Student: The target is a carrier domain-containing protein from Streptomyces, with this sequence: MINVRERLLEVLGAKFRIPADHVNDEATLKELDMDSLALVEFTLTVEEEYGATLDEDEVATLNVGQILARITEQVGEGAQ

The starting binder is this nanobody, numbered sequentially along the chain: DVQLVESGGGSVQAGGSLRLSCAASGKTSSILFVGWFRQAPGKEREGVAAGLSDGSKVYYADSVKGRFTVSLDNAENTVYLQMNSLKPEDTALYYCAASSLIVRKVFDPSAWSYWGQGTQVTVSS

In silico complex, binder last:
Amino acid sequence: MINVRERLLEVLGAKFRIPADHVNDEATLKELDMDSLALVEFTLTVEEEYGATLDEDEVATLNVGQILARITEQVGEGAQ
Amino acid sequence: DVQLVESGGGSVQAGGSLRLSCAASGKTSSILFVGWFRQAPGKEREGVAAGLSDGSKVYYADSVKGRFTVSLDNAENTVYLQMNSLKPEDTALYYCAASSLIVRKVFDPSAWSYWGQGTQVTVSS
């Protein structure tokens, strides 16, 4: 079975060609060489791969740790 | 491409304990979220417990909170439900469920992709 972090590393590697050893929680997507078009593509990919929503404008400023937190906090939002 | 098989059901007296197992096979690396549901005769299927496949962010139905515990063995791709202090009201067919996506409405059966065939739990008074 897979966790949220492991899947993000797979997405970044497979779709965005970012090696896993370049990725840490403090890295922003821009520091990983994503331009504005890649950031839009990333938010769409996260929606497909997780069913999670990211704000396109916000994601441009987030680091990997913040992105993981945004995905995880959407778990169970509609519980009850 | 994912198969779920429950086991560990049976009959027990009220106040007793049972441990259910759910073995996952096939494309188990696609599983992000796991859960347990139950259905008593004449009732709708209801959520019991659900959470991320790493054992974090686990939600319990109010009726089982403090009595039931989810745990996982990722090496064996197996999910467990420890059921303590069982009541006759816990009598139901128990289902394991899995999703490749995060689940927001964790107790809504329509939010889940993969299901087992169920294991019967009967609690006598």

Tutor: All structures and effects on binding here are computed predictions, not measurements.

Student: What happens in the first step, with S29->E and D54->R in the binder?

Tutor: S29 in CDR1 only grazes the target's M1 and I2, while D54 in CDR2 rests against its N3. The pair ranks far lower, so the starting design remains the baseline. The model cannot place the variant reliably. Reversing a charge beside target N3 may be responsible, but the two substitutions are not separated.

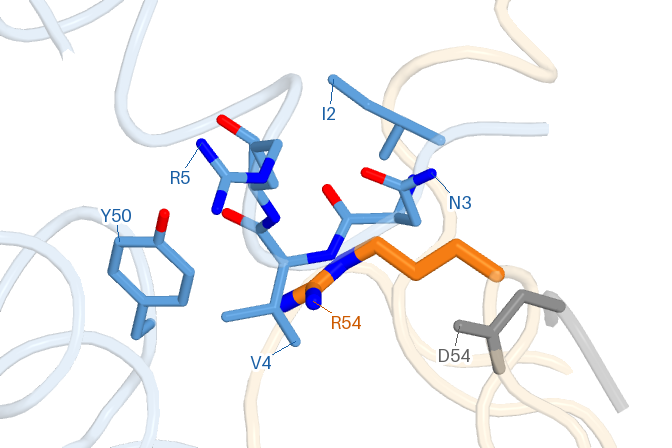
D54->R laid onto the earlier pose, with the old side chain gray, the new one orange, and target residues including I2, N3 and R5 blue. Dashes in these pictures mark polar contacts in a single prediction; some don't hold up in repeat predictions, and the text doesn't count them.

Student: What about L101->M?

Tutor: L101 in CDR3 lies against the target's Y50 and G51. The ranking is essentially unchanged, and the baseline keeps leucine. Methionine still meets Y50 but loses G51, which suggests that a second hydrophobic side chain serves about equally well and that the glycine contact matters little.

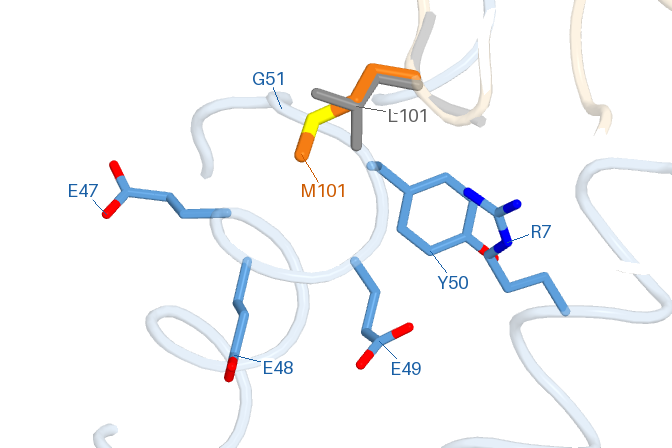
L101->M near target E49, Y50 and G51.

Student: How do S30->R and V106->L fare together?

Tutor: Binder S30 hydrogen-bonds through its backbone to target R7, and V106 in CDR3 just brushes target G76 and A79. The modelled interface deteriorates, so neither is kept. R30 preserves the backbone bond, and L106 sits more fully against G76 and A79. Elsewhere, binder Y59 loses target G76, and binder I102 trades target A52 for Y50 and I71. The larger leucine may shift its neighbours, or a positive charge near R7 may be unwelcome.

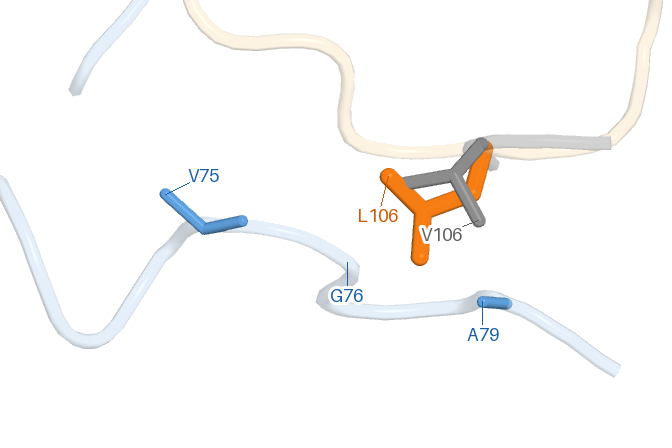
V106->L beside target V75, G76 and A79.

Student: And S29->V, Y59->L and V106->S?

Tutor: Binder S29 and V106 hardly reach the target, but Y59 in CDR2 covers target V75 and G76 and hydrogen-bonds to the V75 backbone. By the model, this variant is far less likely to bind, and it is dropped. No dependable pose emerges. Leucine has neither tyrosine's ring nor its hydroxyl, a plausible cause, although the other substitutions could contribute.

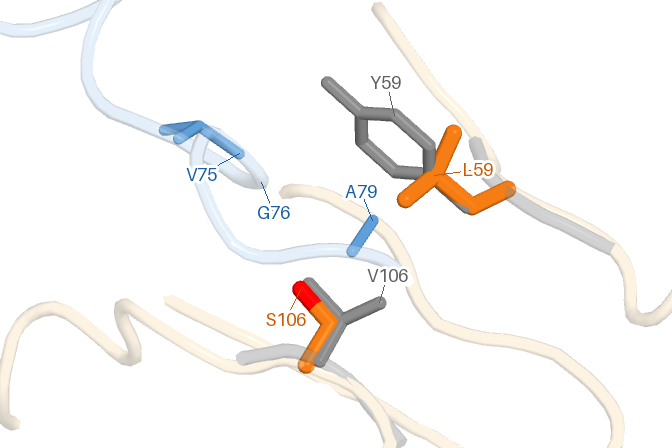
Y59->L and V106->S laid onto the earlier pose, with target V75, G76 and A79.

Student: What does L52->F do?

Tutor: L52 in CDR2 touches the target's V4 and V75. The variant ranks level with the baseline, which stays as it is. Phenylalanine keeps both valines and reaches target T72, but binder K57 loses T72 and V75. A backbone bond to target G76 also passes from binder V103 to V106. This hydrophobic patch seems to accept a ring, with gains and losses roughly cancelling.

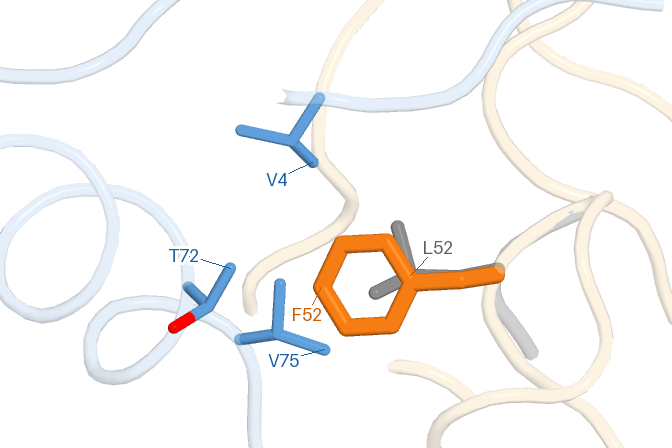
L52->F with target V4, T72 and V75.

Student: How about L101->R with R104->H?

Tutor: Binder L101 meets target Y50 and G51. R104, also in CDR3, makes a salt bridge with target E77, hydrogen bonds to Q74 and the G51 backbone, and a backbone pairing with G78. The pair is predicted to destabilize the complex and is discarded. R101 keeps Y50 and bonds to the backbone of target E47. H104 still reaches G51 and Q74, but its backbone now pairs with target A79 and the salt bridge is gone. The shorter, mostly neutral histidine may seat the loop less well, though R101 could share the blame.

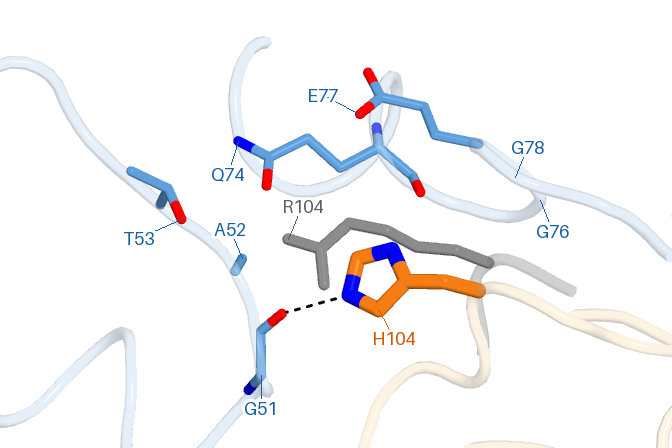
R104->H among target G51, Q74, E77 and G78.

Student: What comes of S29->R, L32->N and R104->F?

Tutor: Binder S29 is peripheral, and R104 holds that polar network. L32 in CDR1 nestles among the target's I2, N3, V4, R7 and Y50. The ranking falls steeply, and the baseline stands. With no trustworthy pose, the cause is an inference: asparagine puts a polar amide where leucine provides hydrophobic packing, and phenylalanine cannot make arginine's side-chain hydrogen bonds.

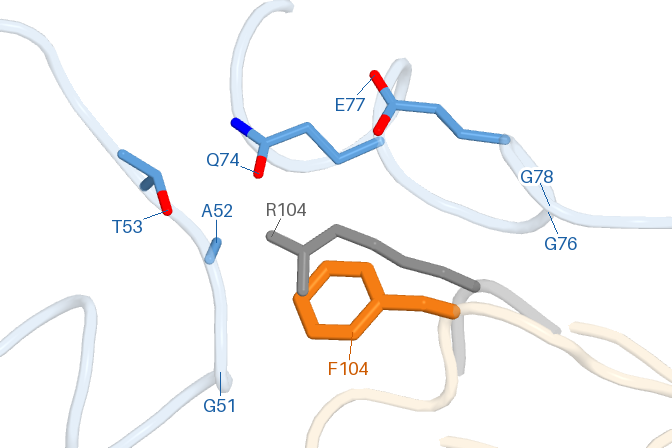
R104->F laid onto the earlier pose, near target G51, Q74 and E77.

Student: And V103->T alone?

Tutor: V103 in CDR3 contacts the target only through a backbone hydrogen bond with G76. Threonine ranks lower, so valine stays. That bond survives, but neighbouring binder R104 loses its bond to target G51. Threonine is close to valine in shape, so swapping a methyl for a hydroxyl may disturb how the loop supports itself.

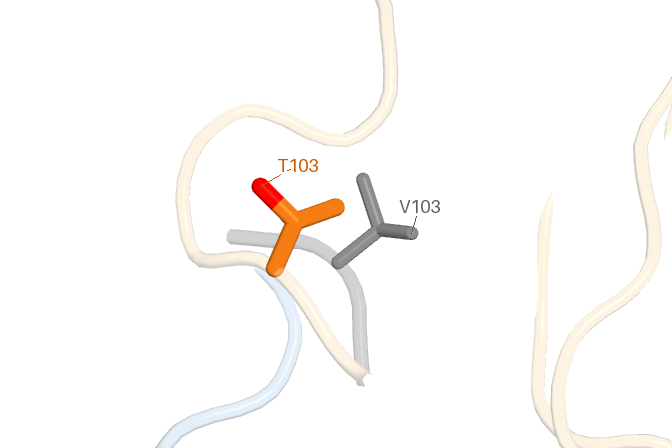
V103->T, with no target residue close enough to draw.

Student: What happens with G55->L and R104->K?

Tutor: G55 in CDR2 has no consistent target contact, whereas binder R104 engages target G51, Q74, E77 and G78. The modelled interface improves, and both substitutions enter the baseline. L55 stays clear of the target too. K104 lies against Q74 and keeps the backbone bond to G78, without the salt bridge, which therefore appears dispensable. Binder V34, Y59 and I102 gain contacts with target M1, E77 and Y50 respectively, while binder L52 loses target V4 and V75, and binder K57 loses T72. Replacing glycine may restrain CDR2, or lysine may let CDR3 settle, but neither can be credited alone.

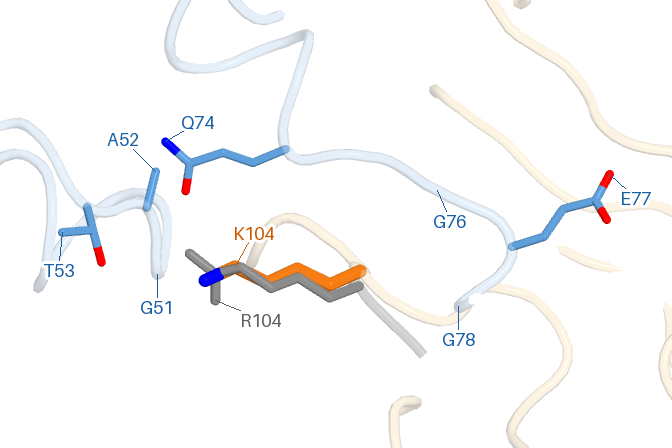
R104->K beside target Q74, E77 and G78.

Student: What about V58->I?

Tutor: V58 in CDR2 makes no lasting contact with the target. By the model, the variant is more likely to bind, and it becomes the baseline. I58 makes no such contact either, yet binder V106 and F107 gain backbone hydrogen bonds with target E77. The effect looks indirect, perhaps through packing within the nanobody, though the contacts do not show how.

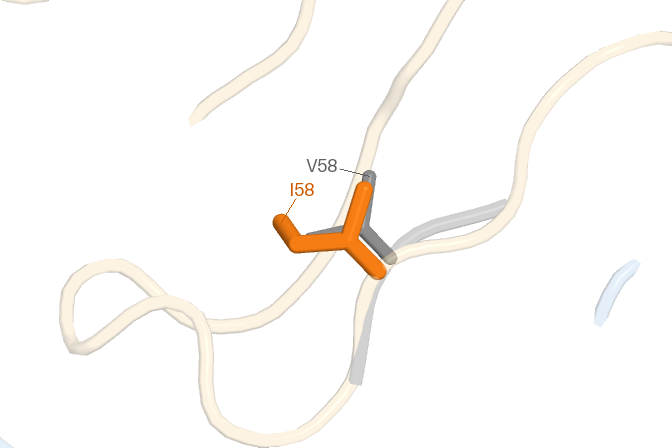
V58->I, with no target residue within drawing range.

Student: How does S100->T compare?

Tutor: S100 in CDR3 uses its backbone to hydrogen-bond with target R7. The ranking hardly moves, so the baseline is unchanged. T100 makes the same bond, and the extra methyl presumably matters little to a main-chain contact.

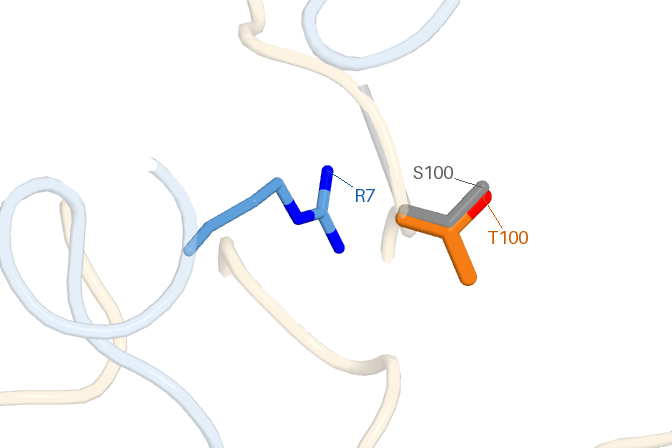
S100->T next to target R7.

Student: And S30->Y, S53->V and I102->M together?

Tutor: Binder S30 bonds to target R7. S53 in CDR2 touches target M1 and hydrogen-bonds to the I2 backbone. Binder I102 pairs backbones with target Y50 and sits among Y50, G51, A52 and Q74. The modelled interface deteriorates sharply, and all three are rejected. Y30 keeps its backbone bond, but V53, lacking a hydroxyl, loses the bond to I2. M102 exchanges Q74 for target I71, while binder L32 and V34 lose target R7 and M1 respectively. The missing hydrogen bond and a more flexible side chain at 102 are both plausible costs.

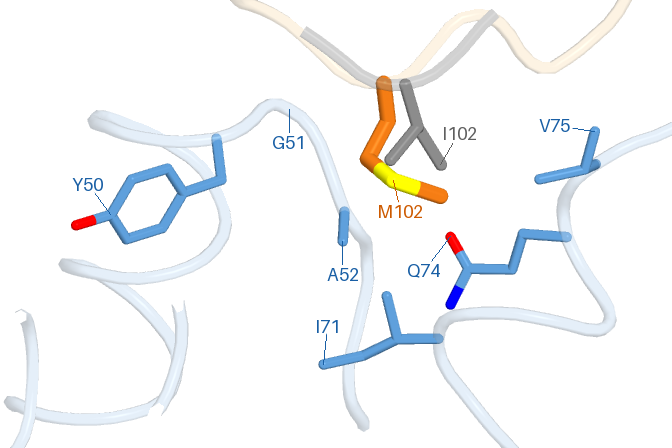
I102->M among target Y50, A52, I71 and Q74.

Student: What follows from D54->S, S100->G and K104->R?

Tutor: Binder D54 touches target N3, and S100 bonds to target R7. In this baseline, K104 rests on target Q74 and pairs backbones with G76. The combination is predicted to destabilize the complex greatly and is set aside. The model finds no convincing arrangement of the two chains. Since arginine at 104 is compatible with the starting pose, suspicion falls more on losing aspartate or on glycine loosening CDR3.

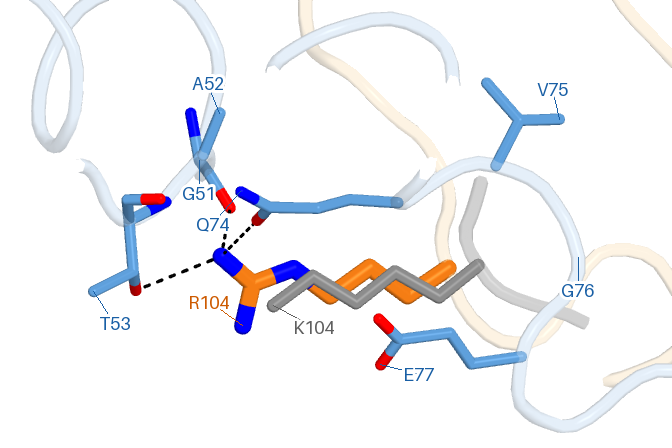
K104->R laid onto the earlier pose, with target Q74, G76 and E77.

Student: What about S29->F with K105->Y?

Tutor: Binder S29 skims target M1 and I2, and K105 in CDR3 lies against target G78. This pair ranks lower and is not carried forward. F29 now contacts I2 and Y105 keeps G78, but binder D62 comes close to target E77. Repulsion between those acids, along with the loss of lysine's positive charge, may outweigh the added packing.

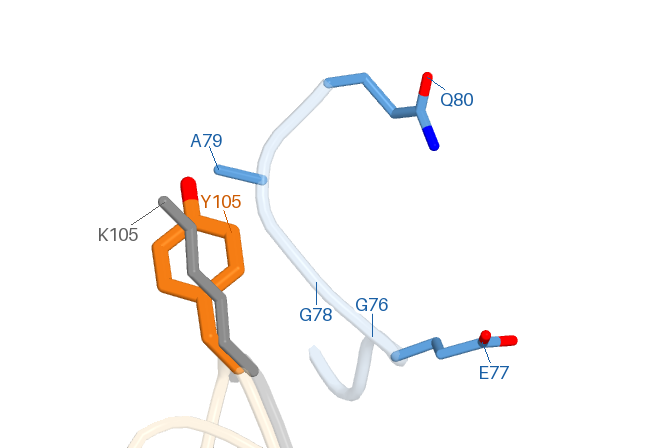
K105->Y near target E77, G78 and A79.

Student: And K105->R?

Tutor: The binder's lysine again starts against target G78. The prediction is much the same as for the baseline, so lysine remains. Arginine preserves both the contact and the charge, which probably explains the tolerance.

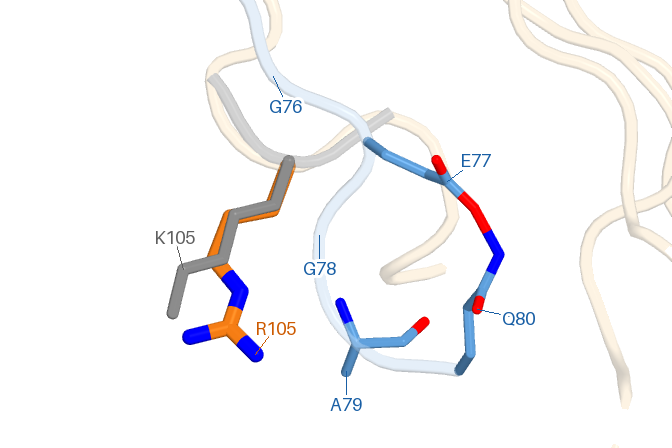
K105->R near target E77, G78 and A79.

Student: What do F33->S, S100->T and L101->K do?

Tutor: F33 in CDR1 touches target V75, while binder S100 bonds to target R7 and L101 leans on target Y50. Together the substitutions are predicted to stabilize the complex, and all three join the baseline. S33 has no regular target contact, but binder L52 and Y59 now close against V75, and binder K57 bonds to its backbone. T100 keeps R7, and K101 meets target Y50 and G51. Binder V106 loses backbone bonds to target G76 and E77, and Y59 loses E77. Removing the ring may let CDR2 approach V75, while lysine's long hydrocarbon stem can stand in for leucine. S100->T alone is neutral, which points toward the other two or the combination.

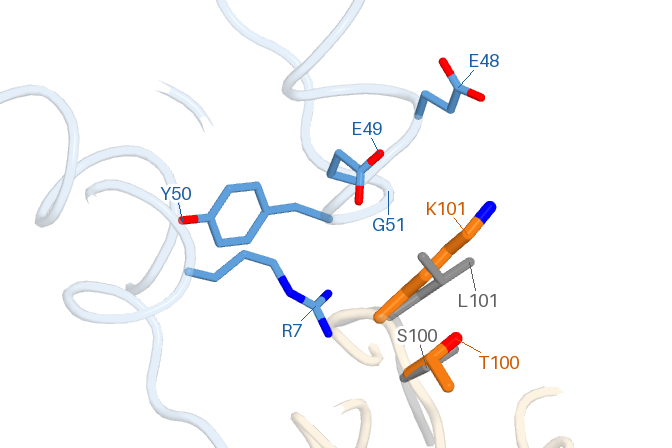
L101->K and S100->T with target R7, E49, Y50 and G51.

Student: Which design is best overall?

Tutor: That last baseline, carrying F33->S, G55->L, V58->I, S100->T, L101->K and R104->K. It ranks far higher than the start, and its interface is predicted with confidence: DVQLVESGGGSVQAGGSLRLSCAASGKTSSILSVGWFRQAPGKEREGVAAGLSDLSKIYYADSVKGRFTVSLDNAENTVYLQMNSLKPEDTALYYCAASTKIVKKVFDPSAWSYWGQGTQVTVSS

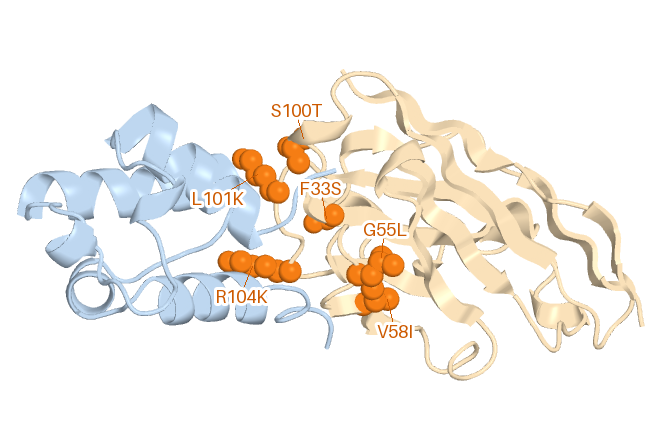
The whole final complex, with the target pale blue, the binder pale orange and side chains that differ from the start as orange spheres.

Student: So what does this target want from a binder?

Tutor: The predictions favor a grip on two regions. At the target's N-terminus, hydrophobic binder residues I31, V34, L72 and V79 surround M1, and L32 fits among target I2, V4, R7 and Y50. Binder S53 offers a hydroxyl to the I2 backbone, with D54 against target N3.

Around target Y50 and the stretch from Q74 to G78, they favor branched hydrophobic residues at binder 102 and 103, tyrosine at 59, and backbone hydrogen bonds from CDR3. The best design has long side chains at 101 and 104, both lysine, and a positive one at 105. It also has a small residue at 33, with L55 and I58 away from the target, although only I58 shows a benefit in isolation.

The predictions argue against threonine at binder 103. On the weaker evidence of combined substitutions, they also discourage replacing binder S29, S30, L32, S53, D54, Y59, I102 or V106, putting glycine at 100, or placing rings at 104 or 105.